Client: The target is a bacterial DUF4258 domain-containing protein, with this sequence: MKCSQYFLSTRQRPDRQAIALEWIEEVVDHPEHRLHQSDGRLRLWARVPQAEGRWLRVVLLEDGETVHNAFFDRSFRP

The starting antibody Fv, numbered sequentially along its heavy (H:) and light (L:) chains, is: VH: EVQLVESGGGLVQPGGSLRLSCAASGFDIDDYDMHWVRQAPGKGLEWLGEIDPFAGKTDYADSVKGRFTISADTSKNTAYLQMNSLRAEDTAVYYCARGMYTDEGETIAYWGQGTLVTVSS VL: DIQMTQSPSSLSASVGDRVTITCRASQDIFKNLAWYQQKPGKAPKLLIYSADTLQSGVPSRFSGSGSGTDFTLTISSLQPEDFATYYCQQNFHLRATFGQGTKVEIK

Folding the sequences together gives this model.
Amino acid sequence: MKCSQYFLSTRQRPDRQAIALEWIEEVVDHPEHRLHQSDGRLRLWARVPQAEGRWLRVVLLEDGETVHNAFFDRSFRP
Amino acid sequence: EVQLVESGGGLVQPGGSLRLSCAASGFDIDDYDMHWVRQAPGKGLEWLGEIDPFAGKTDYADSVKGRFTISADTSKNTAYLQMNSLRAEDTAVYYCARGMYTDEGETIAYWGQGTLVTVSS
Amino acid sequence: DIQMTQSPSSLSASVGDRVTITCRASQDIFKNLAWYQQKPGKAPKLLIYSADTLQSGVPSRFSGSGSGTDFTLTISSLQPEDFATYYCQQNFHLRATFGQGTKVEIK
């Protein structure tokens, strides 16, 4: 899984450490929802069963494969 | 419409305690991080802390850690700031604020009108 | 924690002027920077987030730029309602910090 320097730098935050890398990979491989941004980035969402079914947002850079960010998106409504 | 209304400010003596409330409407506080920010007279903005009301997790600025406690009651859609061991330098307008999710994470986006706390003998 | 330093602390300008305010972070914060406007007696208002993205309802004369440690807020043609104090804020760390503010006054 390719990761941006931003993702690696923020990975140690307490709110990011709780998010397993395999959950991020699952969202990237099997997104339930997606949105292509005007700046070329992709937003991907899927529920994480291991985290009580919470929605995880994964942001990919314009190459469509580099993970820029991942966090639980409590305001997402599909 | 997102609205945040702070209350509970007033005059208090040094060493005293005060609880501020932030009543939210137009959204469920369970869905957002809630923040407290203060501004001393003639000074800039100082972030005090935040709560994730869903997880019940908090974080605080070093200047208030151990003296201030942030809590939330999701059934009342209200966040609270409990201030103990108040000092003269705690005199400020206190704002509550709601986050907004962006691709870089969370940004403070919506603010209440503020409530004044004066700590004076 | 991450220190945010704004420059200048204050400036005087006339309606129609181009105004530039800078903000410097003590370490790399990528694009995790927001700009706020505050008028006397009022709460802050979000103008710019993610360094360069304009908040909904904010006039297009406001723009932001920068990444890493150096950031700029620009007002392309100053209007009477723009005389206010402006704050930058980093949200790279959970413990957010604000710059000290820049007061924009009538010349």

Consultant: All the structures and binding effects here come from computation, not measurement.

Client: What do L:F30->K and L:H93->K together do to binding?

Consultant: Predicted binding becomes much weaker. L:F30 in CDR-L1 lies against the target's helical Q5, Y6 and S9, whereas in the variant's altered pose the lysine only grazes E52. Position L:93 trades a faint touch on R13 for one on R74. Losing aromatic packing and adding positive charge near an arginine-rich surface could both hurt. The starting design remains our reference.

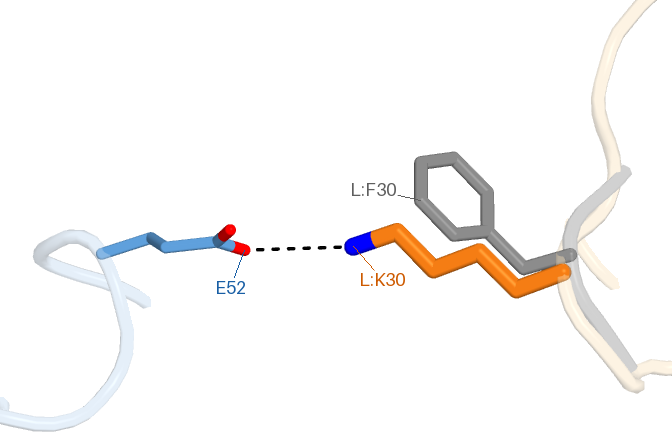
L:F30->K near target E52, with the old binder laid onto the new pose, the old side chain gray, the new one orange and target residues blue. Throughout, dashed lines are the polar contacts of just the one model drawn; some don't hold up in repeat predictions, and the text doesn't count them.

Client: Is it fair to say H:D52->N outperforms the reference?

Consultant: No, predicted performance is on par. This CDR-H2 aspartate forms a salt bridge with R74 in a target loop, and asparagine substitutes a hydrogen bond. A neutral polar partner seems enough here, but the swap is not kept.

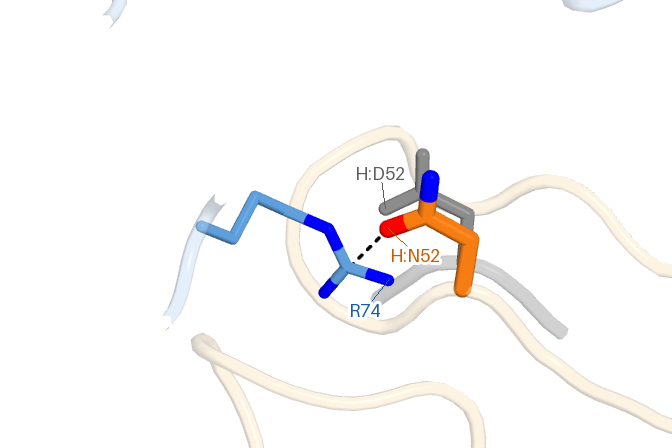
H:D52->N beside target R74.

Client: Might H:F54->Y with H:A55->E bind more poorly?

Consultant: No, it should bind better. H:F54 rests on the target's R54; tyrosine keeps that, adds packing on R74 and hydrogen-bonds to E52. H:A55 has no steady contact, while glutamate forms a salt bridge with R54. Either CDR-H2 swap could be responsible, and both enter the reference.

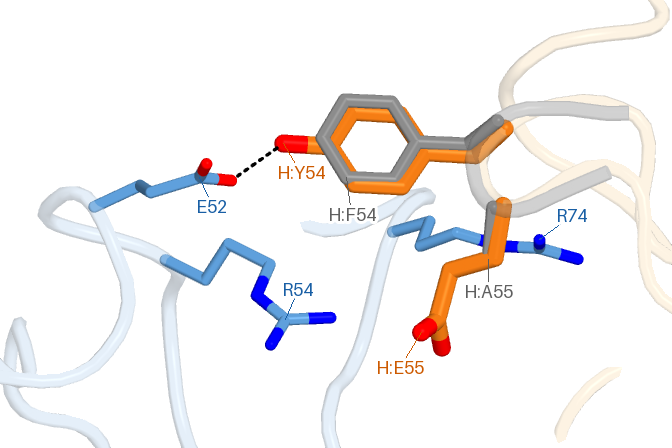
H:F54->Y and H:A55->E with target E52, R54 and R74.

Client: What follows from H:E55->Q plus H:D103->L?

Consultant: Computed binding weakens sharply, and no reliable pose emerges. In the reference, H:E55 pairs with R54, and H:D103 in CDR-H3 pairs with R43 and R57 on the target's strands. Neither replacement is charged, so losing those attractions is a plausible cause.

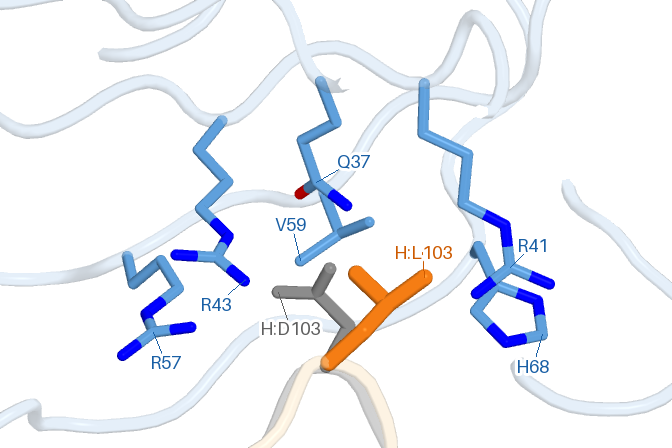
H:D103->L laid onto the earlier pose, among target Q37, R41, R43, R57, V59 and H68.

Client: Does H:Y54->V with H:G105->Y beat the reference?

Consultant: No, it is predicted to fall far short, with no dependable pose. Valine lacks the ring and hydroxyl that engage R54, R74 and E52. H:G105 just brushes R16, N69 and F71, and a tyrosine may not fit there.

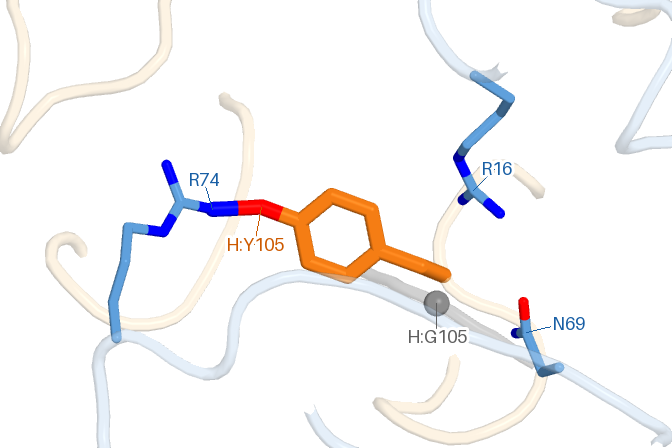
H:G105->Y with target R16, N69 and R74.

Client: Should we expect poorer binding from H:G99->S and H:T102->I?

Consultant: No, the prediction improves, and both are carried forward. Neither residue at H:99 has a steady contact, and H:102 only skims R57 and F71 before and after, so their own contacts don't explain it. They may reshape CDR-H3: H:Y101 now packs on D73, and H:D103 gains a salt bridge with R41 while losing R43.

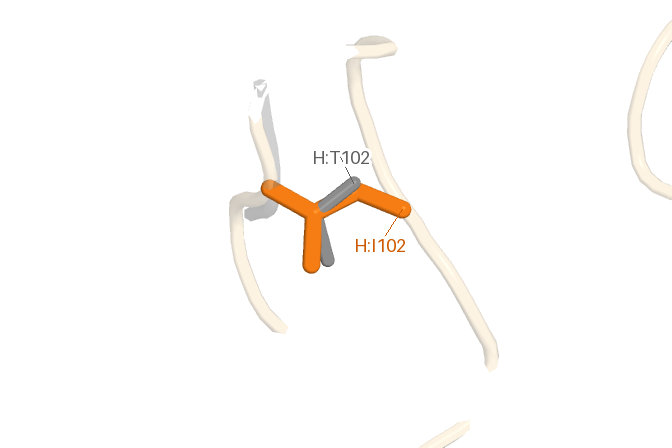
H:T102->I, with no target residue close enough to draw.

Client: How does binding respond to H:Y54->W and H:G105->F?

Consultant: It becomes far weaker in the model. Tryptophan stays on R54 but leaves R74. Phenylalanine reaches Y6 and T10, yet H:Y101 loses its packing on D73 and S75, and H:D103 its bridge to R41. Bulk at H:105 may displace the loop, though this step cannot separate the swaps.

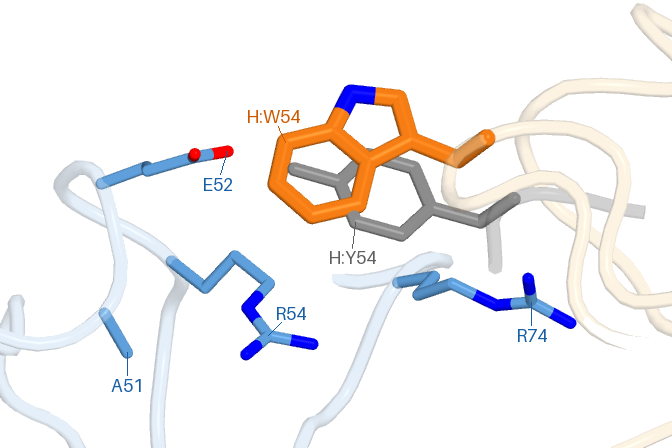
H:Y54->W with target A51, E52, R54 and R74.

Client: Would L:N32->D outperform the reference?

Consultant: Yes, it is predicted to, and it becomes the new reference. Both side chains at this CDR-L1 position pack against Y6 and hydrogen-bond to it. Nearby, L:N91 gains a backbone hydrogen bond to R13, L:F92 packs on S9, and L:L94 on P14. Aspartate may accept the tyrosine's hydrogen bond more strongly, and its charge probably suits this basic surface.

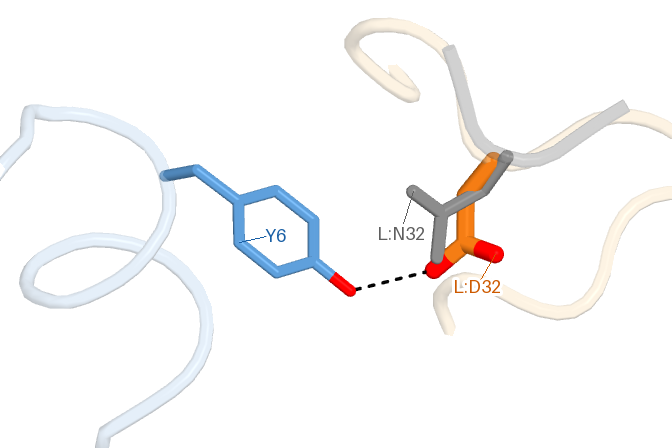
L:N32->D beside target Y6.

Client: Might L:N91->F with L:A96->W bind less well?

Consultant: Yes, poorer binding is expected. In CDR-L3, phenylalanine loses the backbone hydrogen bond to R13, and tryptophan, like alanine, finds no steady contact. H:D103 regains bridges to R43 and R57, but H:E106 loses its bridge to R74. The added bulk may shift how the chains sit.

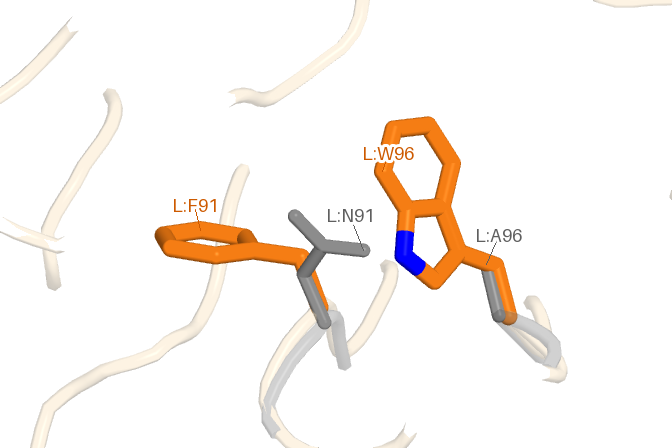
L:N91->F and L:A96->W, with no target residue close enough to draw.

Client: What is the effect of H:D30->R together with H:E106->Q?

Consultant: Predicted binding drops steeply, leaving no trustworthy pose. In the reference both residues engage R74, H:D30 in CDR-H1 through a backbone hydrogen bond and H:E106 in CDR-H3 through a salt bridge. Both swaps make the binder less negative, and this step cannot say which matters.

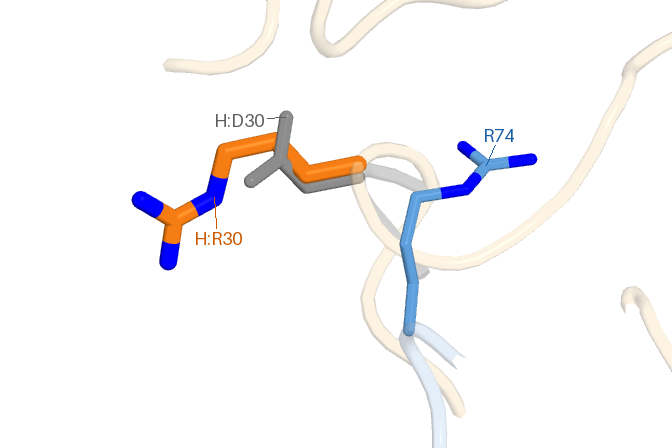
H:D30->R laid onto the earlier pose, near target R74.

Client: Is H:D103->G with L:F92->L an improvement?

Consultant: No, it is computed to underperform badly. Glycine gives up the aspartate's contacts with Q37, R41, V59 and N69, making just a backbone hydrogen bond to R57. Leucine keeps Y6 and the backbone bond to R13, but no longer covers S9 and T10. Both sites plausibly need the fuller side chain.

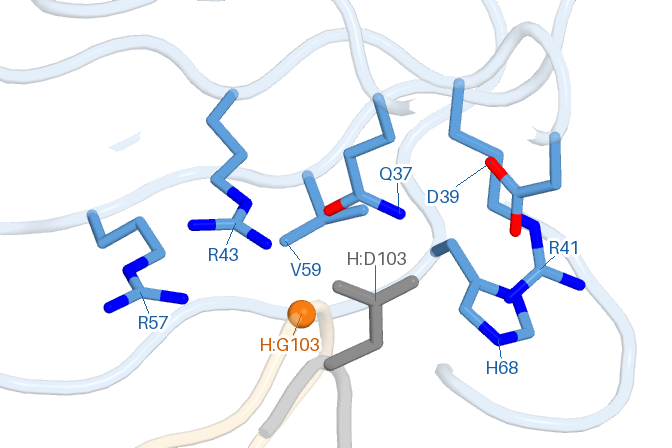
H:D103->G among target Q37, D39, R41, R43, R57, V59 and H68.

Client: Could H:P53->Y and H:Y54->W weaken binding?

Consultant: No, binding should be similar, so the reference stands. H:53 hardly reaches R74 either way. Tryptophan packs on R54 and R74 but lacks the hydrogen bond to E52. A large ring seems sufficient here, which points suspicion at H:G105->F in the earlier tryptophan variant.

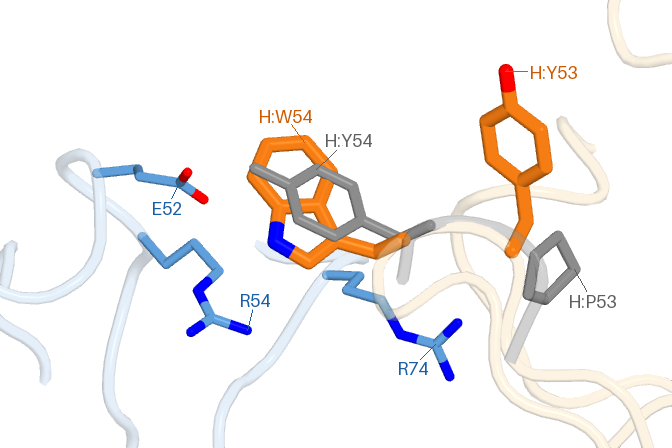
H:Y54->W and H:P53->Y with target E52, R54 and R74.

Client: What happens with H:D31->Y and H:Y32->L?

Consultant: Modelled binding becomes weaker. In CDR-H1, the new tyrosine packs on R74, S75 and R77, but a hydrogen bond replaces the salt bridge to R77. Leucine loses H:Y32's packing on S75 and merely grazes R74. The extra packing apparently cannot offset those losses.

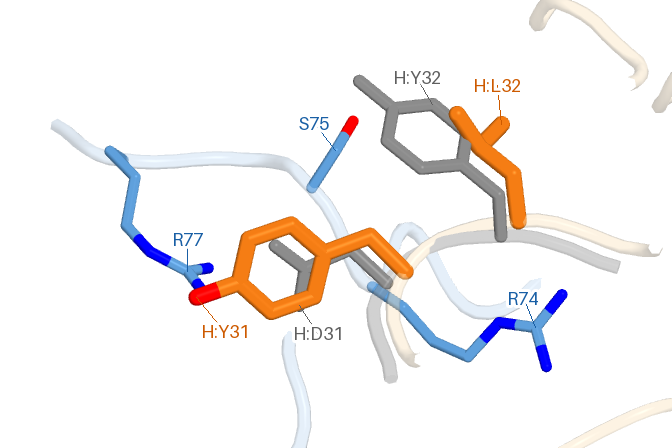
H:D31->Y and H:Y32->L with target R74, S75 and R77.

Client: Does H:Y54->H with H:E104->M come out ahead?

Consultant: No, it falls far behind in the prediction. Histidine keeps R74 but loses R54 and E52. H:E104 in CDR-H3 bridges to R41, hydrogen-bonds to H68, packs on Y6 and makes backbone bonds to R16 and N69; methionine only brushes Y6 and N69. That polar site seems ill suited to a hydrophobic side chain, though either swap may contribute.

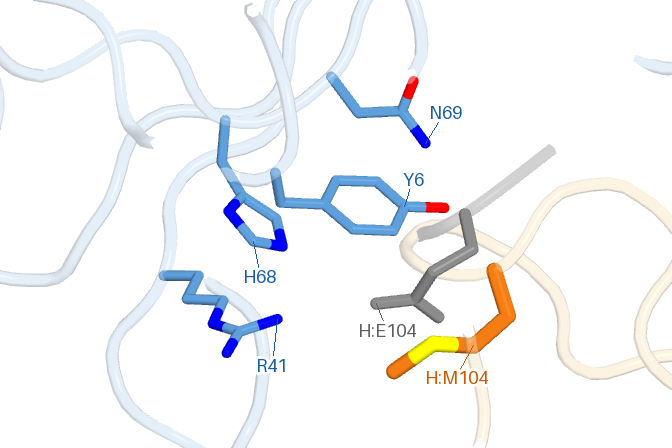
H:E104->M with target Y6, R41, H68 and N69.

Client: Might H:E104->H plus L:H93->Y bind more poorly?

Consultant: Yes, much poorer binding is expected, and the pose is uncertain. Histidine cannot supply the negative charge that pairs with R41. L:H93 scarcely contacts R13, so I suspect the glutamate's loss, without being able to isolate it.

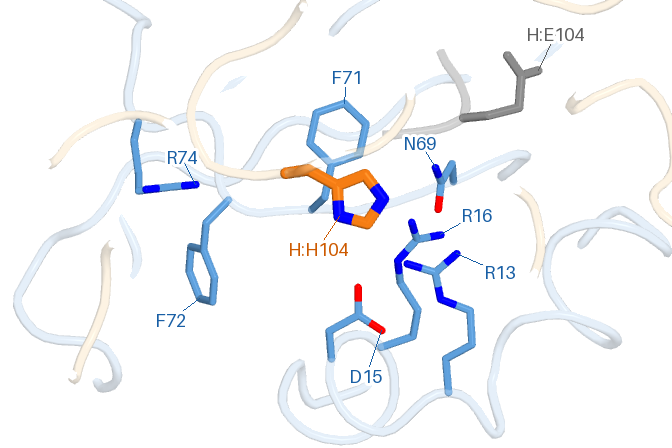
H:E104->H laid onto the earlier pose, among target R13, D15, R16, N69, F71, F72 and R74.

Client: What does H:E106->Q do alone?

Consultant: Predicted binding becomes far weaker, with no credible pose. Glutamine is about the same size but uncharged, which suggests that the salt bridge to R74 is crucial. This swap alone could account for the earlier drop alongside H:D30->R.

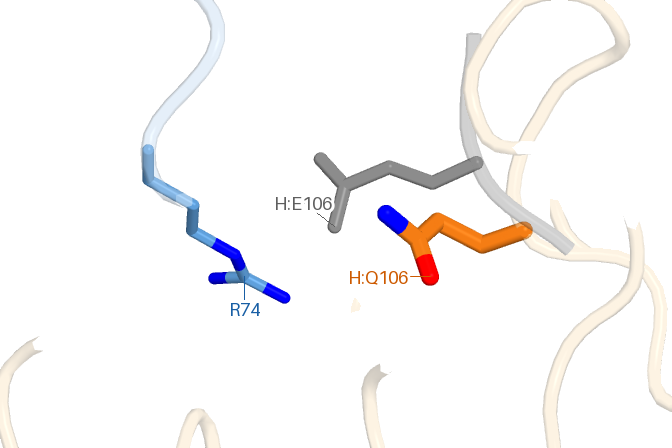
H:E106->Q beside target R74.

Client: And does H:D30->R alone outperform the reference?

Consultant: No, computed performance is on par, and it is not kept. Arginine preserves the backbone hydrogen bond to R74, which probably explains why even a charge reversal is tolerated.

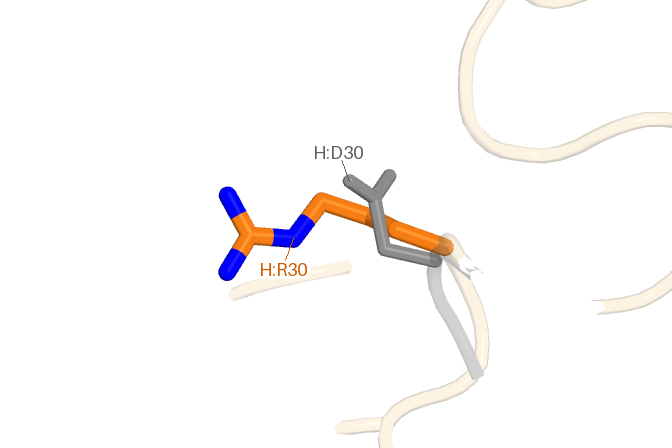
H:D30->R, with no target residue close enough to draw.

Client: Which design is best overall?

Consultant: The one carrying H:F54->Y, H:A55->E, H:G99->S, H:T102->I and L:N32->D. It is predicted to bind far better than the start, with a confidently modelled interface.

Its sequence is: VH: EVQLVESGGGLVQPGGSLRLSCAASGFDIDDYDMHWVRQAPGKGLEWLGEIDPYEGKTDYADSVKGRFTISADTSKNTAYLQMNSLRAEDTAVYYCARSMYIDEGETIAYWGQGTLVTVSS VL: DIQMTQSPSSLSASVGDRVTITCRASQDIFKDLAWYQQKPGKAPKLLIYSADTLQSGVPSRFSGSGSGTDFTLTISSLQPEDFATYYCQQNFHLRATFGQGTKVEIK

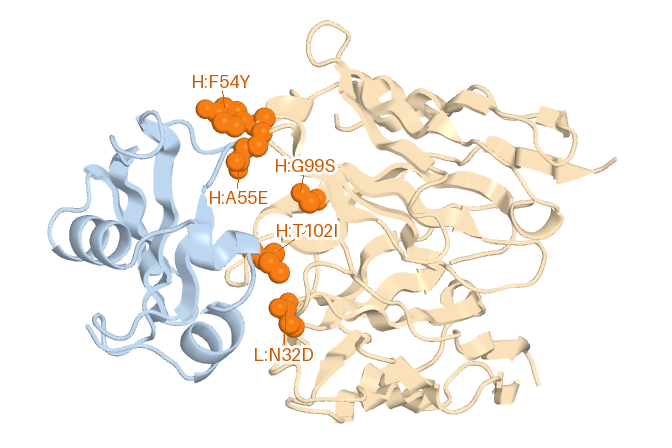
The final complex, with the target pale blue, the binder pale orange and side chains that differ from the start as orange spheres.

Client: What does this target want from a binder?

Consultant: The predictions favor acidic side chains aimed at its arginines. The clearest case is H:E106 against R74, which H:D33 and H:D52 also engage, although H:52 tolerates asparagine. Paired swaps suggest keeping H:D103 and H:E104 at R41, H:E55 at R54 and H:D31 at R77.

They also favor aromatic packing: a large ring at H:54 over R54 and R74, H:Y101 along F71, D73 and S75, and L:F30 and L:F92 on the helix around Y6, with aspartate at L:32 hydrogen-bonding to that tyrosine. Serine at H:99 and isoleucine at H:102 help as a pair, perhaps indirectly.

Avoid neutralizing the CDR-H3 acids, shrinking the packing rings, or adding bulk at H:105, L:91 and L:96, bearing in mind that most of those warnings come from paired swaps. Charge appears to matter most where the side chain itself meets an arginine, and little at a backbone contact such as H:30.